The target was a response regulator transcription factor from Actinomycetes, possibly a single domain of it.

Target sequence: MTERLMDLVSTGRATASPDPRLDRLSEREVEVLTRVGLGETNDEIASALHLSPATARTYVSRILAKLSARDRPELVVIAHRSGLVR

Starting nanobody, numbered sequentially along the chain: QVQLQESGGGLVQAGGSLRLSCTVSGRTSNSPVGGWFRQAAGKGREFVAAMNTVLGDTYHTDSVKGRFTISKDSAKNTMYLQMNSLKPEDTAVYYCAHALNIDTILNPESIKNWGQGTQVTVSS

This is the structural model for those sequences.
Amino acid sequence: MTERLMDLVSTGRATASPDPRLDRLSEREVEVLTRVGLGETNDEIASALHLSPATARTYVSRILAKLSARDRPELVVIAHRSGLVR
Amino acid sequence: QVQLQESGGGLVQAGGSLRLSCTVSGRTSNSPVGGWFRQAAGKGREFVAAMNTVLGDTYHTDSVKGRFTISKDSAKNTMYLQMNSLKPEDTAVYYCAHALNIDTILNPESIKNWGQGTQVTVSS
Repeated sequence: MTERLMDLVSTGRATASPDPRLDRLSEREVEVLTRVGLGETNDEIASALHLSPATARTYVSRILAKLSARDRPELVVIAHRSGLVR
Repeated sequence: QVQLQESGGGLVQAGGSLRLSCTVSGRTSNSPVGGWFRQAAGKGREFVAAMNTVLGDTYHTDSVKGRFTISKDSAKNTMYLQMNSLKPEDTAVYYCAHALNIDTILNPESIKNWGQGTQVTVSS
């Protein structure tokens, strides 16, 4: 029996086009933004990416600036609407 | 401009193995989803495998599941397709692509930039 592709839960959830401002982000910043979209705290992000918590906070601040986002909840929205997370 | 380069193709006997590589050159890619596609002579491109390099999820089309494994070496910014137990039906030109989300990678018509591909030929 062949194993099936893992279903992305693409069963009707629309993924909008990625936010074009994401082109401004580095690979590491996209990783951080993805984890912000998962709801991870700066400590959890730091642990997952082998950073200090201070460095994780700095990444979040840079992402806010680069995306002209007001706050972390707006980053969560951007991550979900761009399909970085489900 | 991001440029993709596939390599590692060749001629191999059925039952054999090959490992394909996909490297990104030019500007640093920020796209966390990588994928492999193939196009047999006279046919359209079809999805083979993909992975989200941040979340770790992998996806394979049914015909290659258990035989092909997608992976990434973060230090080298290189994505691989390990192909084992190759069959003549796997003969095709193989292409890689990157995207911000899996929905784009699962639909090859959404992909605008393709490399030249690498030929894989599996003989009896």

All structures and mutational effects were predicted by computation, and none was measured experimentally.

The first variant combined N101→S and D103→G in the binder's CDR3. N101 had hydrogen-bonded to the backbone of target S82 and rested against G83, while D103 had only grazed target S10 and T15. For this pair, the predicted effect on binding was unfavorable, and the starting nanobody remained the parent sequence. The variant could not be placed reliably on the target. Serine may have been too short to keep the backbone bond, but the two mutations were not separated.

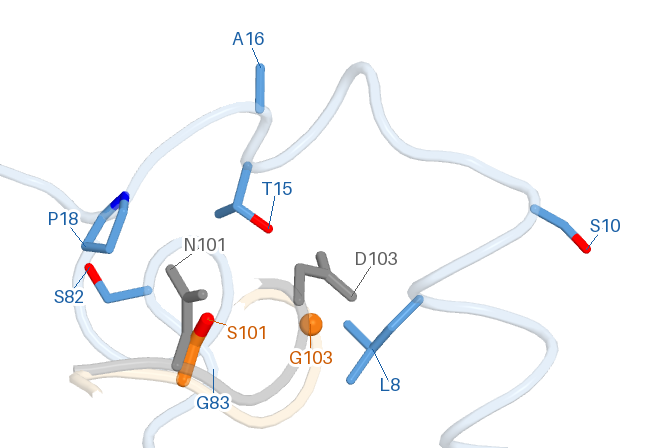
N101→S and D103→G near target S10, T15, S82 and G83, with old side chains gray, new ones orange and target residues blue. Each close-up shows one of several predicted models, with close polar atoms joined by dashes; some don't hold up in repeat predictions, and the text doesn't count them.

L106→Y changed a CDR3 leucine that had no consistent contact with the target. The mutation was predicted to weaken affinity. No dependable binding geometry emerged, and the contacts did not explain the loss.

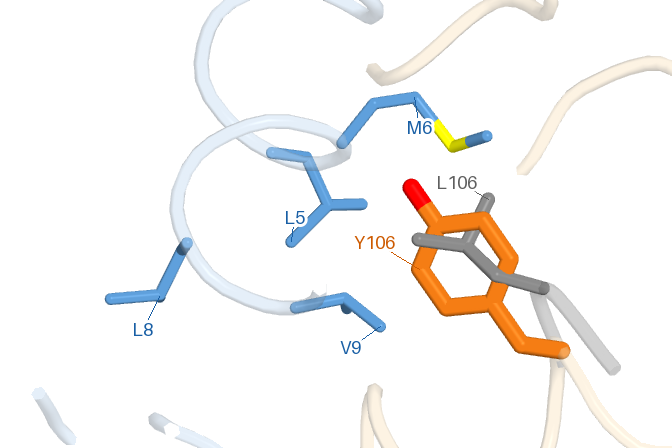
L106→Y with target L5, M6, L8 and V9.

L106→T replaced the same noncontacting leucine with a small polar residue. After this mutation, the computed affinity was lower than that of the parent sequence. The binder's placement was again uncertain. Since both a larger and a smaller residue fared worse, leucine may have supported the shape of CDR3 itself.

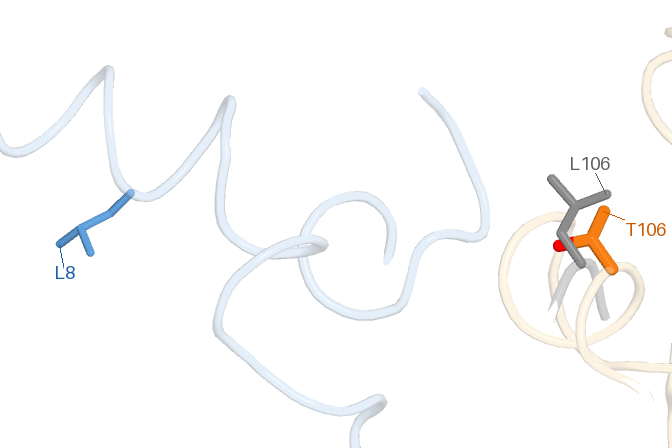
L106→T with target L8.

L55→K introduced a positive charge at a CDR2 position that had packed against T34 and L38 on a target helix. This variant was modelled to bind more loosely. Its contacts could not be assigned, but a flexible, charged lysine was probably a poor partner for a threonine methyl group and a leucine side chain.

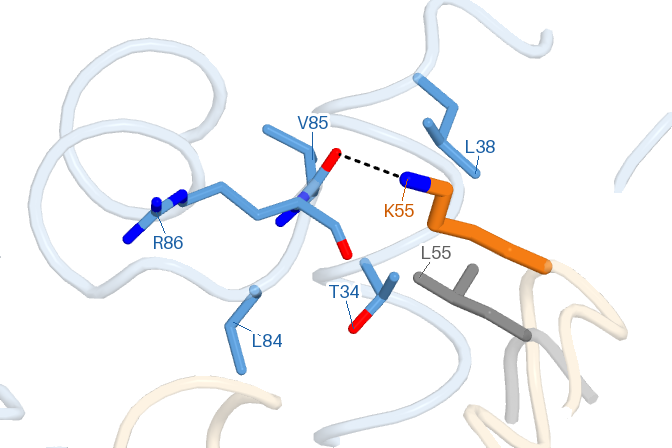
L55→K with target T34, L38 and L84 to R86.

N30→S shortened a CDR1 residue that had hydrogen-bonded to the backbone of target L22 and L25 and touched V30. Relative to the parent sequence, it was predicted to be detrimental to binding. The complex was poorly defined. A short hydroxyl side chain presumably could not bridge the backbone groups that the amide had reached.

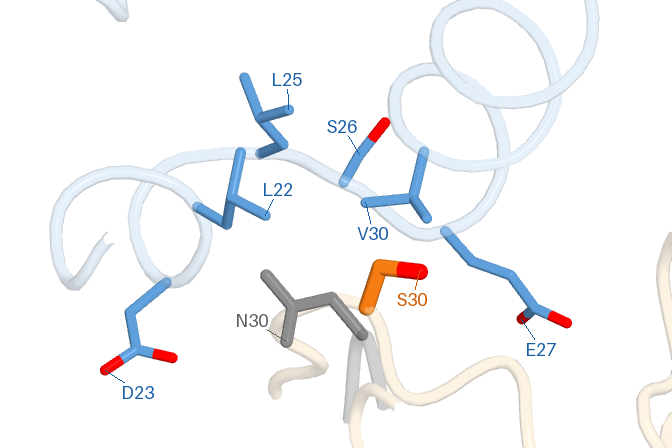
N30→S with target L22, L25 and V30.

I102→F placed an aromatic ring in CDR3, where isoleucine had lain against target L8. The computed verdict on binding was unfavorable. No reliable arrangement was found, so a poor fit of the larger, flat ring beside target L8 remained only a possible explanation.

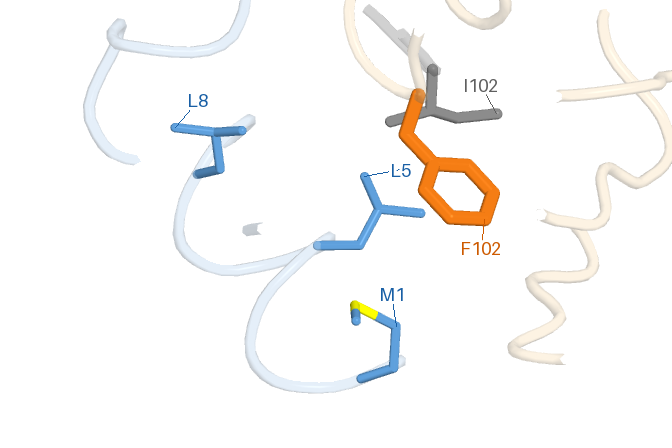
I102→F with target M1, L5 and L8.

Y59→D altered a CDR2 tyrosine that had also contacted target L8. The change weakened the predicted affinity. The model did not settle on a binding mode, but a short carboxylate would be expected to offer a leucine much less nonpolar surface than the ring had.

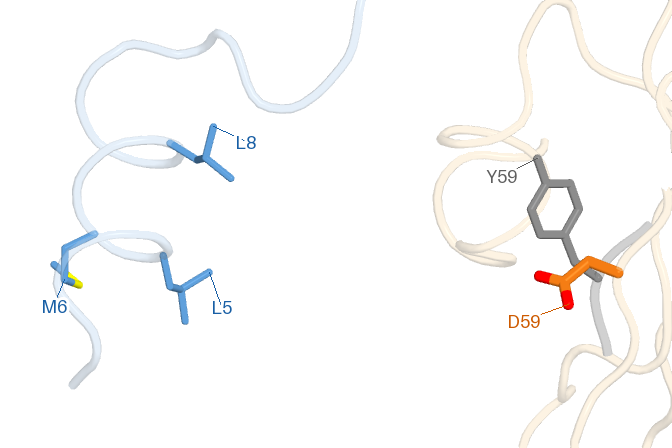
Y59→D with target L5, M6 and L8.

L55→I exchanged the binder leucine beside target T34 and L38 for its isomer. After the exchange, the modelled affinity was lower. The new contacts were uncertain. Isoleucine is similarly hydrophobic but branches closer to the backbone, which suggested that shape mattered here as well as nonpolar character.

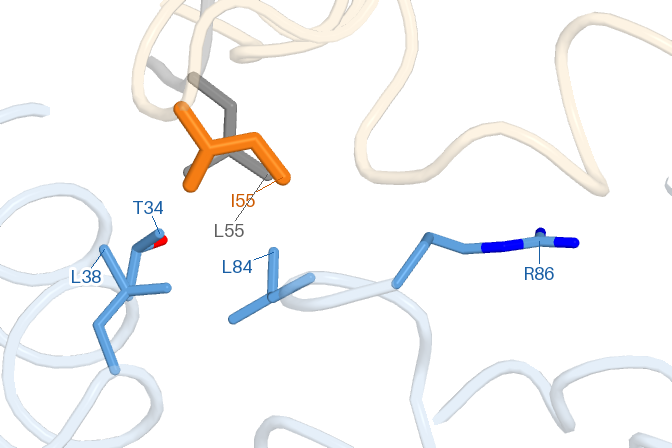
L55→I with target T34, L38, L84 and R86.

L55→R and D103→P were introduced together, replacing the leucine against target T34 and L38 and the aspartate that brushed target S10 and T15. The double variant was predicted to bind more loosely than the parent sequence. It had no well-defined position on the target. Either a charge on the nonpolar patch or a proline constraint in CDR3 could have been responsible.

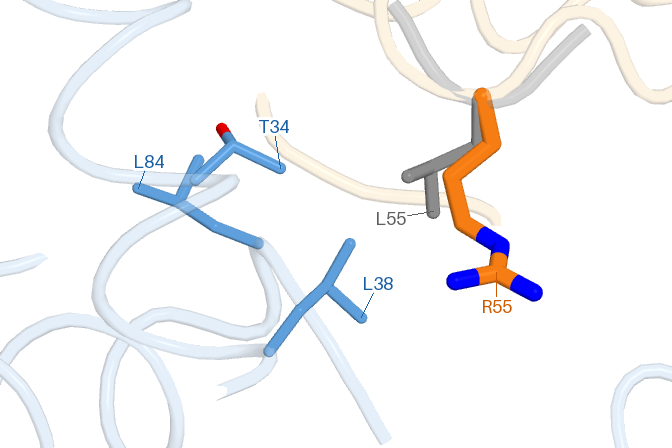
L55→R, laid onto the earlier design's pose, with target T34, L38 and L84.

G34→M added a side chain at a CDR1 position that made no steady contact with the target. The mutation was computed to be detrimental to binding. No trustworthy complex was obtained, and the contacts gave no explanation, although methionine might have crowded the nanobody's own structure.

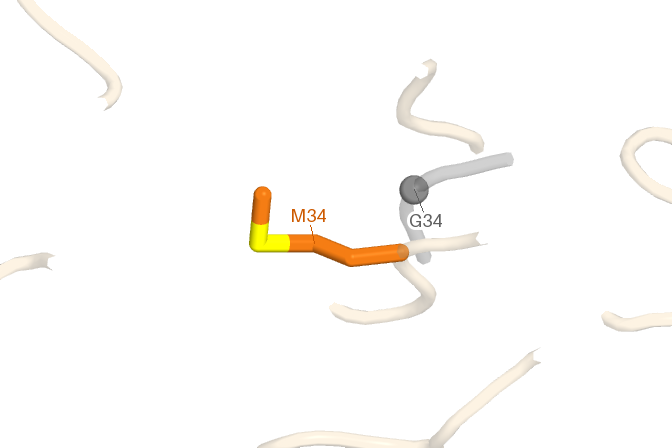
G34→M, with no target residue close enough to be drawn.

L100→P and N101→L changed adjacent CDR3 residues. L100 had packed against target P18 and L22, and N101 had bonded to the backbone of target S82 and touched G83. Taken together, they had an unfavorable predicted effect on binding. The binding mode was unresolved. Proline could have distorted the loop and a leucine side chain cannot form a hydrogen bond, but neither effect was isolated.

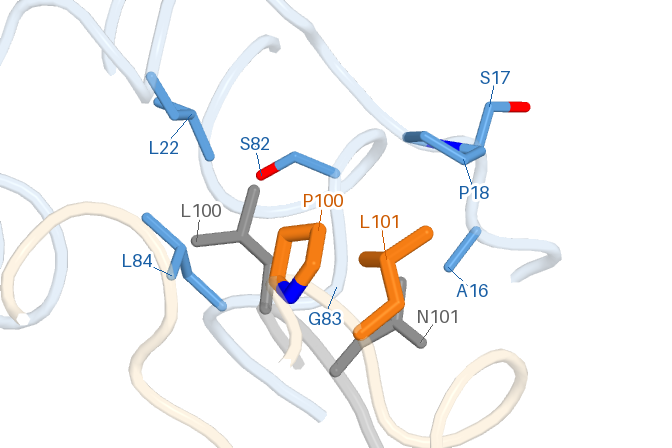
L100→P and N101→L with target P18, L22, S82 and G83.

D57→W put a large aromatic residue in place of a CDR2 aspartate that had no persistent target contact. The mutation improved the predicted affinity and was carried into the parent sequence. W57 hydrogen-bonded to the backbone of target R86. In addition, binder L55 gained contacts with target V85 and R86, and binder N30 with target E27. The indole, longer than aspartate and able to donate a hydrogen bond, may have held the end of the target chain against CDR2.

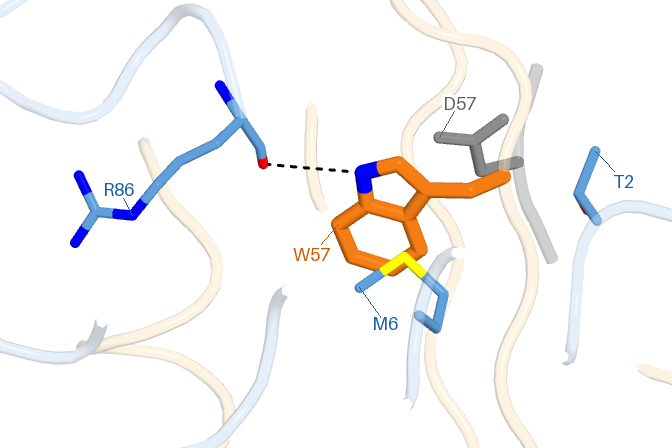
D57→W with target T2, M6 and R86.

N30→H was made in this new parent sequence, where the asparagine bonded to the backbone of target L22 and L25 and lay against S26, E27 and V30. After the mutation, the computed affinity was much lower. The variant could not be positioned with confidence. In this background, the bulkier imidazole probably failed to replace the amide's backbone bonds.

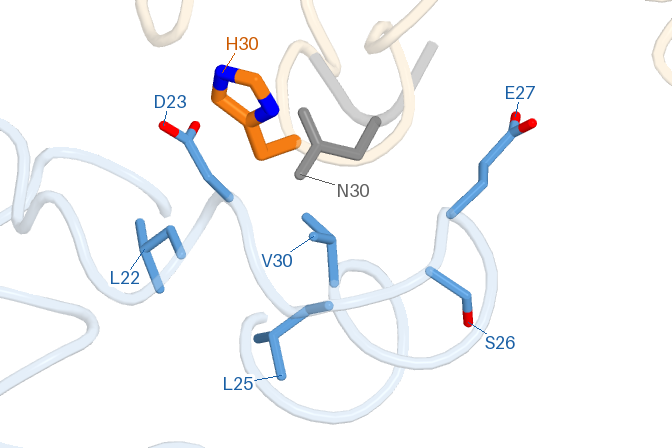
N30→H with target L22, L25, S26, E27 and V30.

L100→W enlarged the CDR3 residue that by then contacted target P18, L22, V30 and L84. This variant was predicted to bind far more tightly and became the parent sequence. W100 packed against target P18, L22 and V30 but no longer against L84. Since it acquired no new partners, the gain may have come from the broad indole covering the same hydrophobic patch more fully.

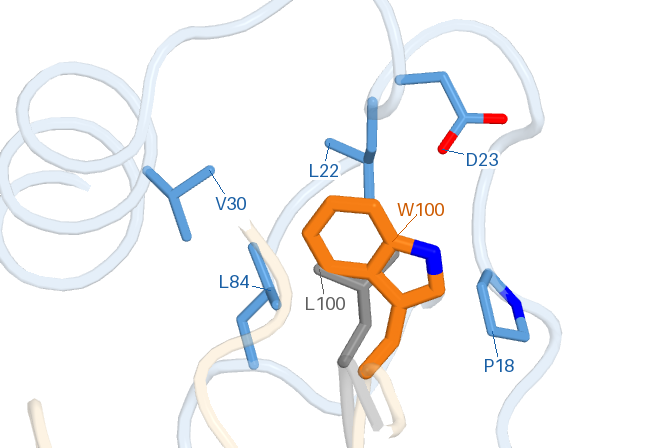
L100→W with target P18, L22, V30 and L84.

W100→I returned an aliphatic side chain to the position facing target P18, L22 and V30. Relative to the parent sequence, it was modelled as strongly detrimental to binding, and tryptophan was retained. I100 touched target P18, V30 and L84 but not L22, and binder D103 lost a hydrogen bond to the backbone of target A16. The smaller, branched residue apparently covered the patch less well and may have shifted the neighboring part of CDR3.

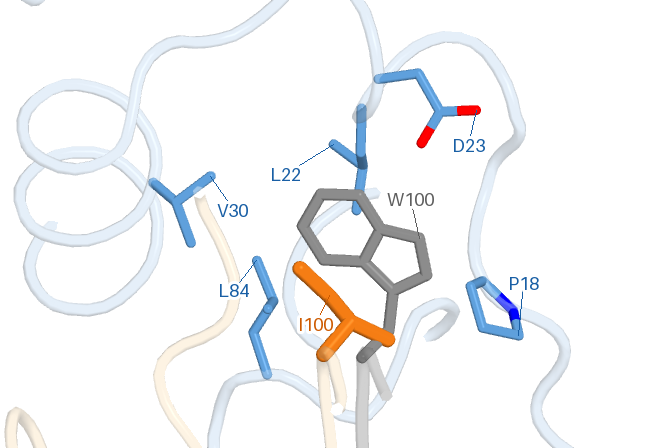
W100→I with target P18, L22, V30 and L84.

L55→F was paired with D103→P. In the parent sequence, L55 lay against target T34, L38, V85 and R86, while D103 touched target T15, bonded to the A16 backbone and formed a salt bridge with R86. The predicted verdict on this pair was strongly unfavorable. No reliable complex resulted. Proline could not have kept the salt bridge, and phenylalanine may have fitted the leucine site poorly, but their separate contributions were unknown.

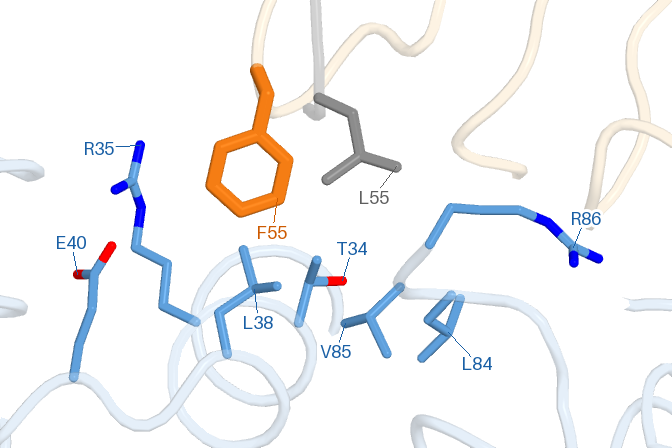
L55→F with target T34, L38, V85 and R86.

T53→R placed a long, basic side chain at a CDR2 position that had lacked a stable target contact. After this mutation, the predicted affinity was higher, and R53 joined W57 and W100 in the parent sequence. The arginine lay against target E27 and formed salt bridges with both E27 and E31. These glutamates sat about one helical turn apart, and arginine probably supplied the reach and complementary charge that threonine lacked.

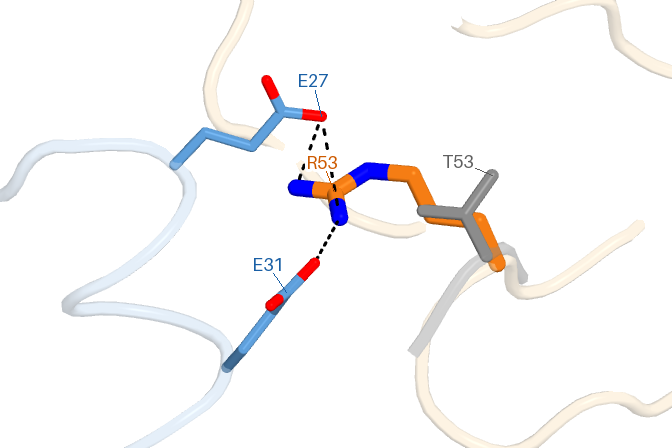
T53→R with target E27 and E31.

N30→H was then combined with S110→A. In this parent sequence, N30 retained only its hydrogen bond to the backbone of target L25, and S110 in CDR3 had no regular target contact. The variant was modelled to bind more tightly, and both mutations were kept. H30 rested against target S26 and E27, whereas A110 also made no consistent contact. Histidine had fared much worse before W100 and R53 were present, and it may have been tolerated here because the asparagine had less left to lose. An indirect effect of A110 was also possible, so neither mutation could be credited alone.

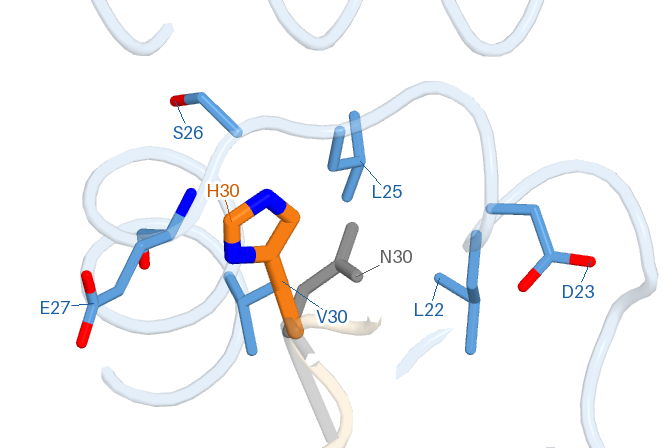
N30→H with target L25, S26, E27 and V30.

The best design overall carried N30→H, T53→R, D57→W, L100→W and S110→A. It was predicted to bind far better than the starting nanobody, and its interface was modelled with confidence.

Final sequence: QVQLQESGGGLVQAGGSLRLSCTVSGRTSHSPVGGWFRQAAGKGREFVAAMNRVLGWTYHTDSVKGRFTISKDSAKNTMYLQMNSLKPEDTAVYYCAHAWNIDTILNPEAIKNWGQGTQVTVSS

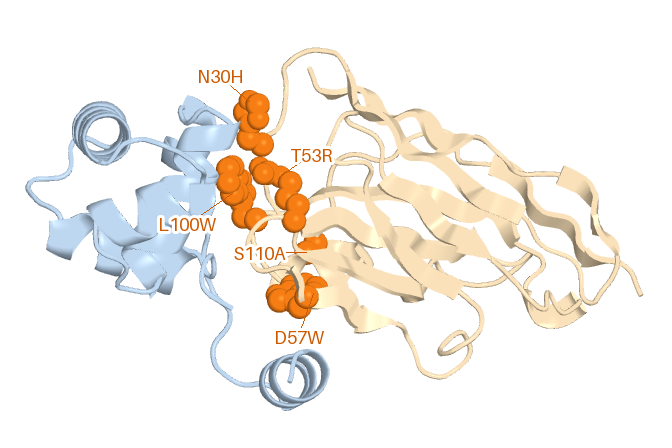
The whole final complex, with the target pale blue, the binder pale orange and the side chains that differ from the start as orange spheres.

Overall, the predictions favored a binder that covered two largely nonpolar patches on the target and surrounded them with salt bridges and backbone hydrogen bonds. At binder position 100, facing target P18, L22 and V30, tryptophan was strongly preferred to leucine or isoleucine. At position 55, facing target T34, L38, V85 and R86, leucine was preferred to lysine and even to isoleucine. Binder V54, which was never varied, extended this packing to target E31 and T34.

Around these patches, the predictions favored arginine at binder position 53 for target E27 and E31, and tryptophan at position 57 for the backbone of target R86. Binder N101 supplied an amide for the backbone of target S82, and binder D103 engaged target T15, A16 and R86, although both were mutated only alongside other positions. Position 30 depended on context: asparagine outperformed serine and histidine as single mutations, and histidine was favored only in the design that also held R53, W100 and A110.

The predictions argued against charge or altered branching at binder position 55, aspartate in place of Y59, phenylalanine in place of I102, and every tested combination that put proline or glycine into CDR3. They also favored keeping binder G34 and L106, whose replacements lowered the computed affinity even though neither residue steadily touched the target.